Side-chain replacements in a minibinder designed against ferredoxin

The target was ferredoxin, with the sequence: MTYVIVDACVDVKDKACIDECPVDCIYEGARMLYINPDECVDCAACEPVCPVDAIYFDQNVPEELSQYTQYNIDFFEELGSPGGASRLGVLDHDPTPIKSIPTRESD

The starting minibinder had the sequence: DMSDEQRKRFTREFKGYINENMGDFRKEFHEAFKKDKSDEVRKEFREEMRERIKKLVDDFEERFREELND

This is the structural model for those sequences.
Amino acid sequence: MTYVIVDACVDVKDKACIDECPVDCIYEGARMLYINPDECVDCAACEPVCPVDAIYFDQNVPEELSQYTQYNIDFFEELGSPGGASRLGVLDHDPTPIKSIPTRESD
Amino acid sequence: DMSDEQRKRFTREFKGYINENMGDFRKEFHEAFKKDKSDEVRKEFREEMRERIKKLVDDFEERFREELND
Repeated sequence: MTYVIVDACVDVKDKACIDECPVDCIYEGARMLYINPDECVDCAACEPVCPVDAIYFDQNVPEELSQYTQYNIDFFEELGSPGGASRLGVLDHDPTPIKSIPTRESD
Repeated sequence: DMSDEQRKRFTREFKGYINENMGDFRKEFHEAFKKDKSDEVRKEFREEMRERIKKLVDDFEERFREELND
């Protein structure tokens, strides 16, 4: 079980969730943030702090957004489990479906 | 600090510790948050989560580090 960051994070990347993660498992891609499911400890601390409500317990992810569970996995395909996001900074990639999302301005 | 094997063990054991000690609170959070997503509720849960998690992290890391030094 894990937490999942979904489409609301794209081009927002507020990062309040990173400050709350006790195991530093929230990584920064080019367009959104990603939670490493092999490092997450299910504490829920990241969920209430996201101002766009982009973070869900994996069992609570809306069905229409269920592909984001796999995107959070896919982000780490080559990285594996680095054991901490702060040492890596911004990683200049995203899963291909995320790259294809049109850019939009926040309201 | 830790090897990859030690990190995997830490995560597995810490996840169990979190579920034992915060599972009921997490359920209460999810139930409350469905009903009220105001900034006031978010702040209250963030503050309580910080306190609970800090205590559990400190306790678990001390225990786990002692096991590594055996």

All structures were modelled, so every effect on binding described here is a prediction rather than a measurement.

The first candidate carried F60H in helix 2 of the binder, where the phenylalanine had no stable contact with the target. The replacement was predicted to be favorable for binding, and this candidate succeeded the starting design as the baseline, the best design so far, on which further replacements were made and judged. H60 made no stable contact either. Elsewhere, binder N19 gained a hydrogen bond to target D42 and binder I53 lost contact with target A45, so the benefit may have been indirect.

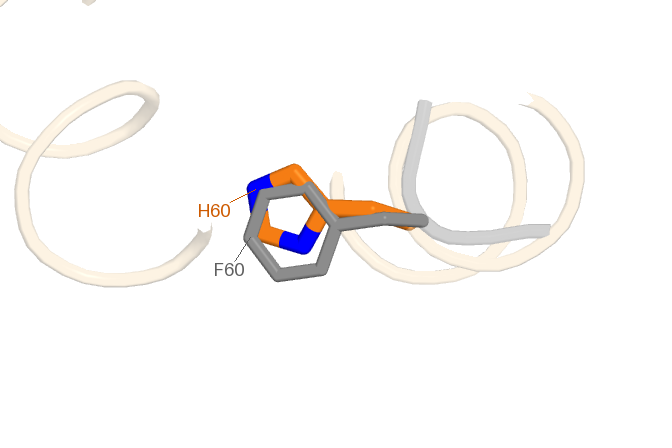
F60H, with the old side chain in gray and the new one in orange; target residues, blue in the close-ups, are too distant to appear here. These views use one predicted model apiece and draw its polar contacts as dashes; a bond that most other predictions lack is treated as absent in the text.

The second candidate combined F33W in helix 1 with I53T in helix 2. F33 had rested against target E47 and P48, and I53 against target P22 and C43. Introducing the pair sharply lowered the predicted affinity, and neither was kept. W33 touched target E47 and D53 but not P48, while T53 retained both partners. Among other shifts, binder F29 lost target A44 and binder N19 lost its bond to target D42. Either the bulkier ring or a polar threonine on a nonpolar patch could have been responsible.

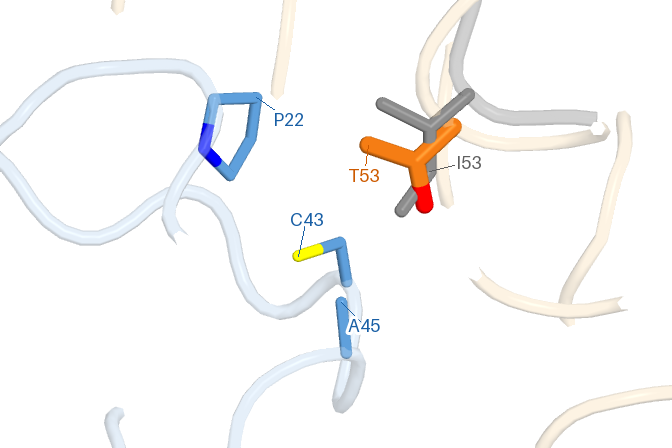
I53T beside target P22, C43 and A45.

K15E reversed a charge in helix 1. The lysine had formed a salt bridge with target D42, lain against V41 and D42, and donated hydrogen bonds to the target backbone at M1 and C40. Relative to the baseline, the computed outcome was a loss, and lysine stayed. E15 still touched target V41 and D42, but the salt bridge and hydrogen bonds were gone. A carboxylate cannot donate to backbone carbonyls, and its closeness to target D42 was probably repulsive.

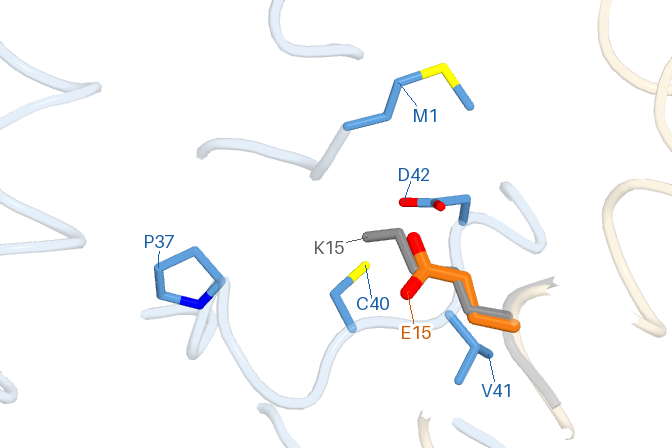
K15E with target M1, P37, C40, V41 and D42.

F33H and R50N were made together, changing the ring that covered target E47 and P48 and a helix 2 arginine that formed a salt bridge with target E20. This candidate was a weaker predicted hit than the baseline and was set aside. H33 hydrogen-bonded to target E47 but left P48, and N50 hydrogen-bonded to target E20. The new bonds apparently did not repay the lost nonpolar contact and charge pairing, although the two effects could not be separated.

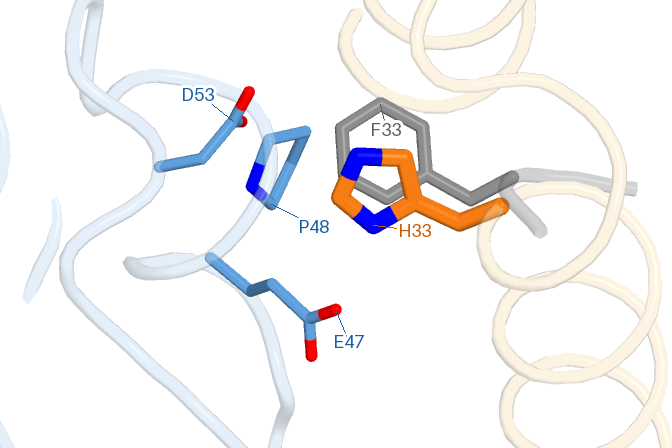
F33H near target E47, P48 and D53.

T11I altered a helix 1 threonine that lay against target E39. The replacement was neutral for modelled binding, and the baseline stood. Isoleucine touched the same residue, suggesting that this contact did not need the threonine hydroxyl. A salt bridge between binder R46 and target E20 disappeared without evident net cost.

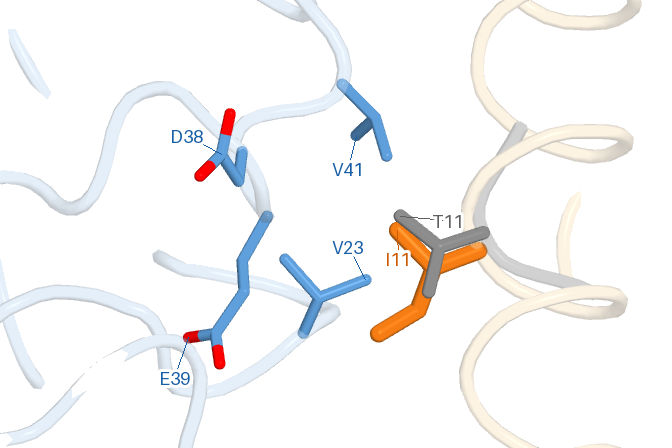
T11I with target V23, D38, E39 and V41.

The next candidate joined T11I, again at target E39, to K34A in helix 1 and D59E in helix 2, two positions without lasting target contacts. Introducing all three raised the predicted affinity, and they entered the baseline. The contacts changed just as they had with T11I alone and did not explain the gain. Alanine and glutamate favor helices more than lysine and aspartate, respectively, so a steadier fold was plausible, but no single replacement could be credited.

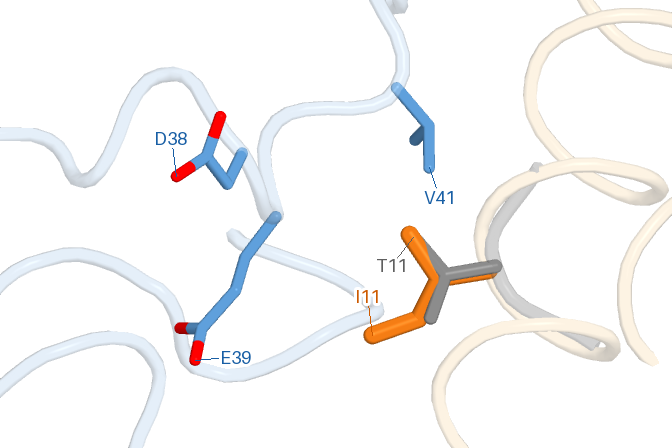
T11I beside target D38, E39 and V41.

E66K reversed a charge late in helix 2, where the glutamate did not engage the target. Against the new baseline, the predicted outcome was a wash, and the replacement was not retained. K66 also found no partner, suggesting that positive charge away from the interface offered little, even with an acidic target.

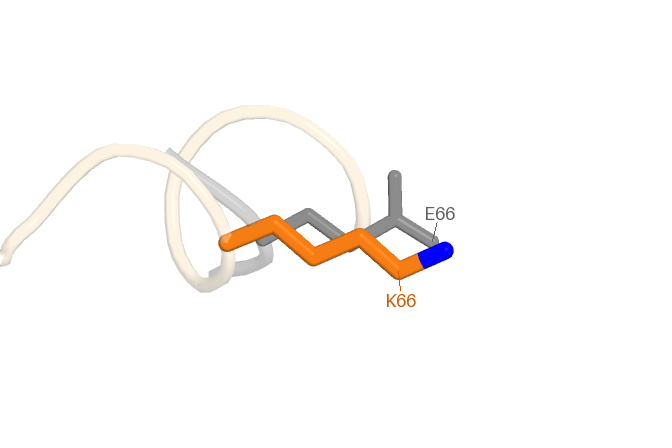
E66K, with no target residue near enough to draw.

M2L changed a residue in the binder's N-terminal loop that had no persistent contact with ferredoxin. The candidate was computed to be a hit comparable to the baseline, which kept its methionine. Leucine likewise stayed off the target, consistent with a mild exchange of nonpolar side chains outside the interface.

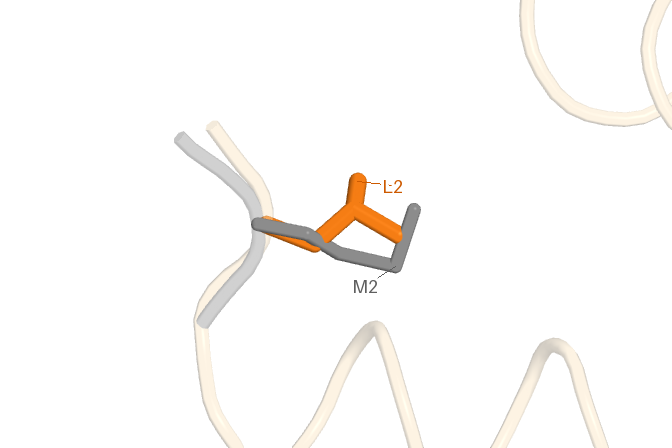
M2L, with no target residue within drawing distance.

F33W was then made alone, enlarging the ring that sat on target E47 and P48. It was predicted to be unfavorable for binding and was dropped. W33 kept both contacts, while binder H30 gained packing against target Y3 and binder M49 lost contact with target A45. The larger indole may have disturbed the fit of neighboring side chains.

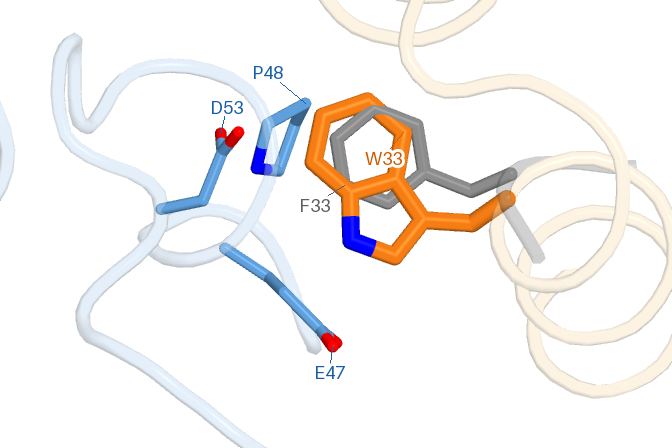
F33W with target E47, P48 and D53.

Another candidate paired K8R in helix 1 with E47R in helix 2. K8 had only grazed target S81, and the binder's own E47 had no regular partner on the target. Introducing the two arginines left the expected affinity about the same, and neither was adopted. Neither formed a stable contact, which suggested that both positions were peripheral.

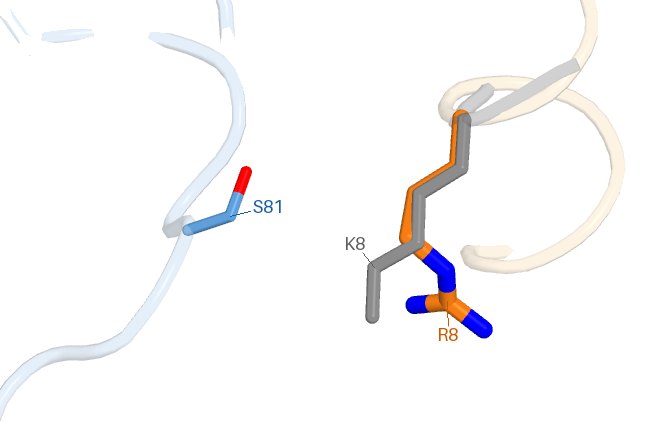
K8R near target S81.

F33M, R42N and V57L came as a set. F33 had covered target E47 and P48. In helix 2, R42 had formed a salt bridge with target D53 and hydrogen bonds to the target backbone at P48 and C50, while V57 only brushed target P22. The modelled outcome was a large loss against the baseline, and the set was discarded. M33 had no stable contact, N42 reached only target P48, L57 remained marginal, and binder M49 lost target A45. Losing both the ring and the long, charged arginine probably loosened this end of the interface.

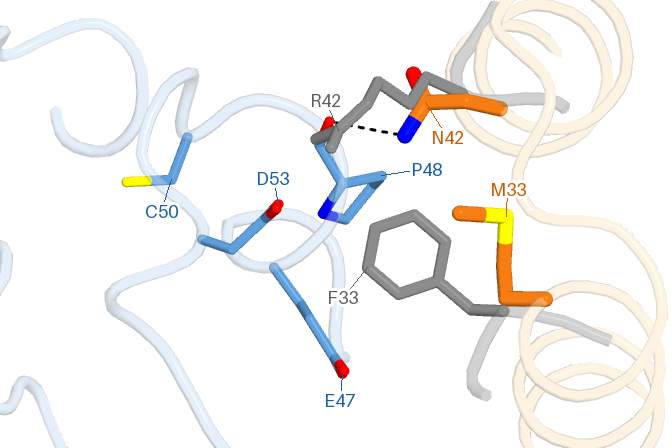
R42N and F33M with target E47, P48, C50 and D53.

R7H replaced an early helix 1 arginine that paired with target E39, hydrogen-bonded to the backbone of target S81 and touched target G83. The resulting binder was a predicted hit on a par with the baseline, so arginine remained. H7 lay against target G83 and bonded to its backbone, and binder I11 gained contact with target V23. The salt bridge thus appeared dispensable, or was offset by these contacts.

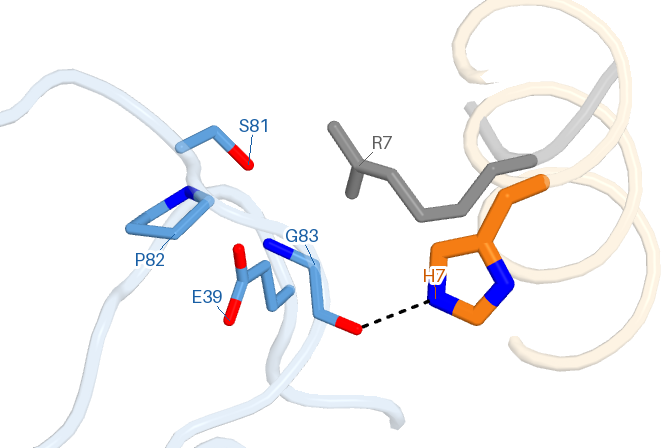
R7H with target E39, S81, P82 and G83.

I18L exchanged a helix 1 isoleucine, seated on target V41 and C43, for its isomer. The replacement was strongly unfavorable for predicted binding and was rejected. L18 touched the same residues, but binder F14 lost target V23, and binder K15 lost its bond to target C40 and its packing against D42. New contacts by binder R26 and R50 did not compensate. Moving the side-chain branch outward by one carbon may have shifted how this stretch of helix sat on the target.

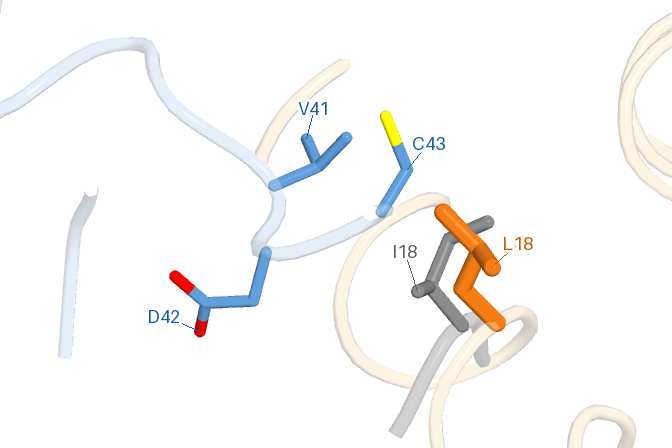
I18L against target V41, D42 and C43.

The following candidate carried R26Q, F29Y and R50W. In helix 1, R26 had bonded to the backbone of target D42 and lain along D42 and A44, and F29 had covered target A44, E47 and P48. R50 had paired with target E20. Introducing the three greatly lowered the computed affinity, and none was kept. Q26 bonded to the target backbone at D42 and C43, and W50 touched target E20 without a salt bridge. Y29 added a hydrogen bond to target E47 while binder H30 lost its own, hinting at competition. Binder N19 and F33 also lost contacts, so the cause could not be assigned to one replacement.

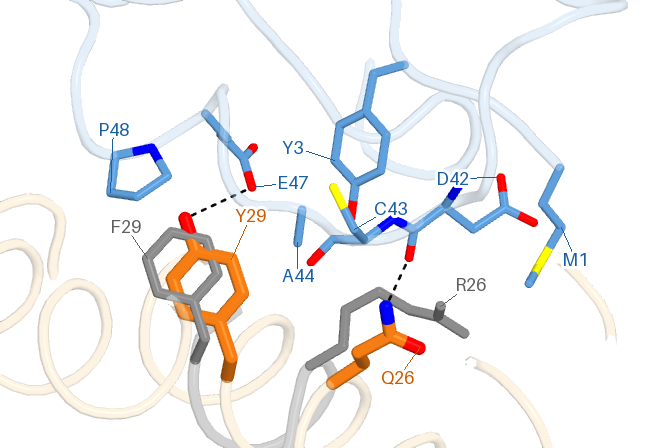
R26Q and F29Y with target M1, Y3, D42, C43, A44, E47 and P48.

K15M removed the charged group that engaged target D42 and the target backbone at M1 and C40, leaving a chain of similar length. Compared with the baseline, the predicted outcome was a large loss, and lysine again stayed. M15 preserved only the packing against target V41 and D42, and binder N19 lost its bond to D42. Together with K15E, this implied that the ammonium group was what mattered. The contacts did not clearly explain why methionine cost more than glutamate had against an earlier baseline.

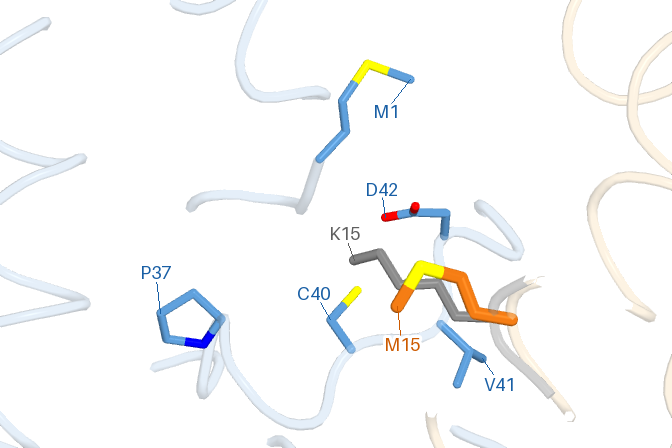
K15M with target M1, P37, C40, V41 and D42.

K15M was next combined with I18W and R50H, altering the lysine at target D42, the isoleucine on target V41 and C43, and the arginine at target E20. This candidate was a far weaker predicted hit than the baseline and was abandoned. It could not be placed reliably on the target, so no new contacts could be read. Weakened charge pairing and crowding at binder position 18 were possible causes.

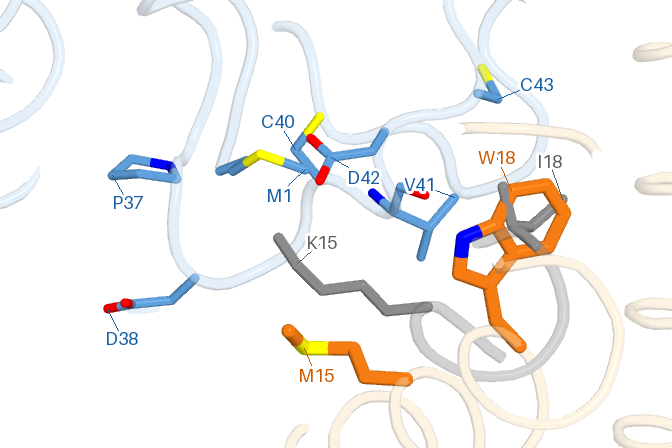
K15M and I18W with target M1, P37, D38 and C40 to C43.

F29L and M49E changed two nonpolar residues that shared a patch. F29 had covered target A44, E47 and P48, and M49, from helix 2, had covered target A44, A45 and P48. The pair was highly unfavorable for modelled binding and was not carried forward. L29 lost target A44, while E49 kept only target A45, adding a hydrogen bond to its backbone. Although binder R26 and H30 found extra contacts, a smaller side chain and a carboxylate probably suited this alanine and proline surface poorly.

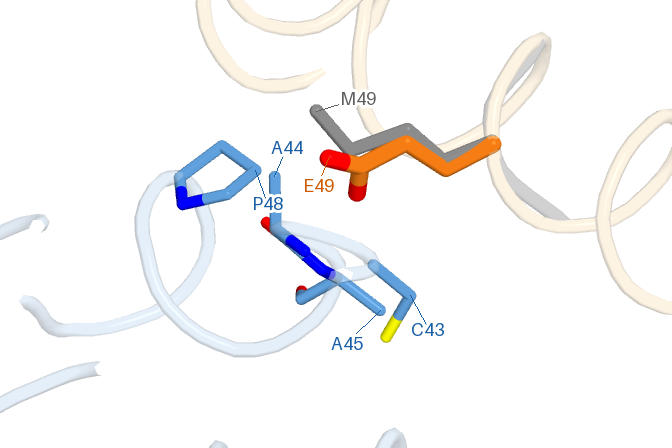
M49E beside target C43, A44, A45 and P48.

R7W, N19S and F29Y all lay in helix 1. R7 had engaged target E39, S81 and G83, N19 had bonded to target D42, and F29 had rested on target A44, E47 and P48. Introducing them lowered the predicted affinity steeply, and the baseline was unchanged. W7 contacted target V23 and G83, whereas the short S19 had no stable partner and binder K15 lost its bond to target C40. Once more, Y29 bonded to target E47 as binder H30 ceased to. The recurrence cast suspicion on tyrosine, though it was never tested alone.

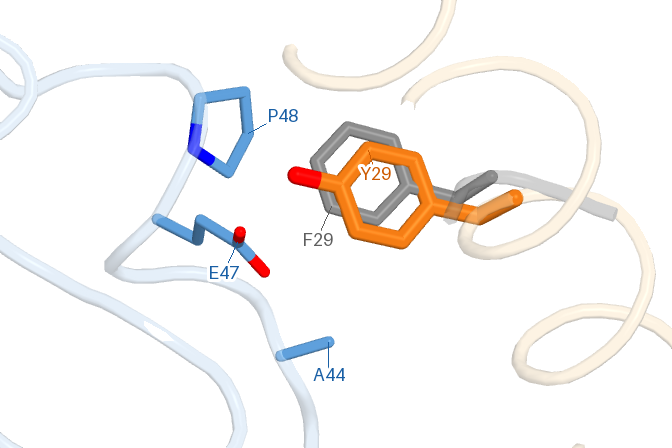
F29Y with target A44, E47 and P48.

V57F and D70Q replaced the helix 2 valine that lightly touched target P22 and the binder's C-terminal loop residue, which had no stable contact. With the baseline as the comparison, the predicted outcome was a gain, and both were adopted. Binder F57 still only skimmed target P22 and Q70 stayed free, so the contacts did not account for the result. Better packing within the binder, or one less negative charge facing an acidic target, may have contributed.

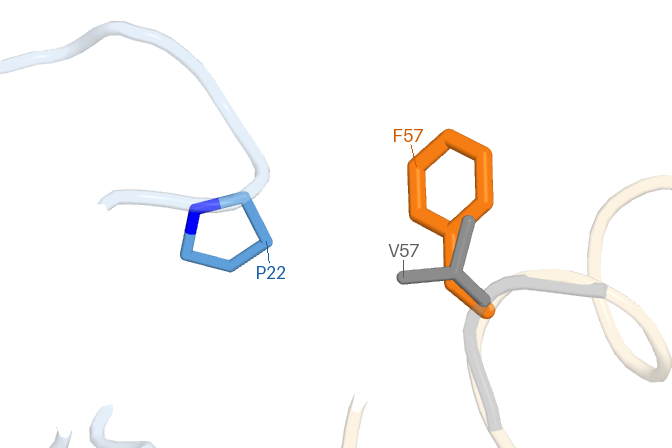
V57F near target P22.

This candidate was the best overall. It carried T11I, K34A, V57F, D59E, F60H and D70Q, had a confidently modelled interface, and was predicted to bind far better than the starting design.

Its sequence was: DMSDEQRKRFIREFKGYINENMGDFRKEFHEAFAKDKSDEVRKEFREEMRERIKKLFDEHEERFREELNQ

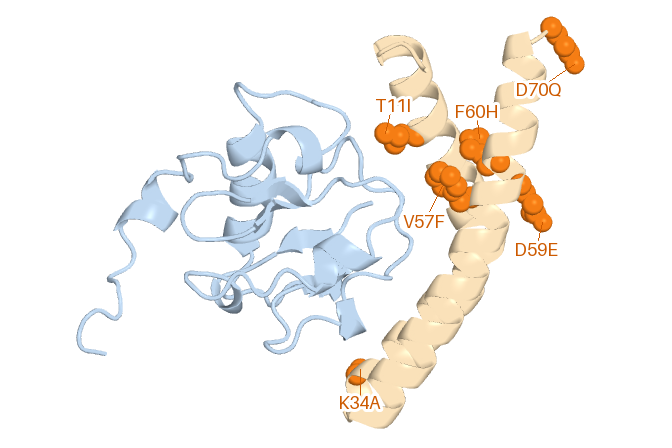
The final complex, with the target in pale blue, the binder in pale orange and the side chains that differ from the start as orange spheres.

Taken together, the predictions favored preserving the central interface and making changes around it, since every retained replacement lay at its edge or outside it. Along target residues C40 to C43, they favored lysine at binder position 15, for its salt bridge and backbone hydrogen bonds, and β-branched isoleucine at 18, accompanied by nonpolar F14 and hydrogen-bonding N19 and R26. Over target A44, A45, E47 and P48, they favored phenylalanine at binder positions 29 and 33 and methionine at 49, with binder H30 bonded to target E47. Binder I53 covered target P22 and C43, and arginines at 42 and 50 met target D53 and E20, respectively. The evidence was firmest for binder positions 15, 18 and 33, where single replacements weakened predicted binding, whereas positions 7 and 11 tolerated some change. The predictions argued against removing the positive charge at 15, moving the branch at 18 or enlarging the ring at 33, and, less directly, against shortening the arginines at 42 and 50 or placing polar groups on the target's nonpolar patches.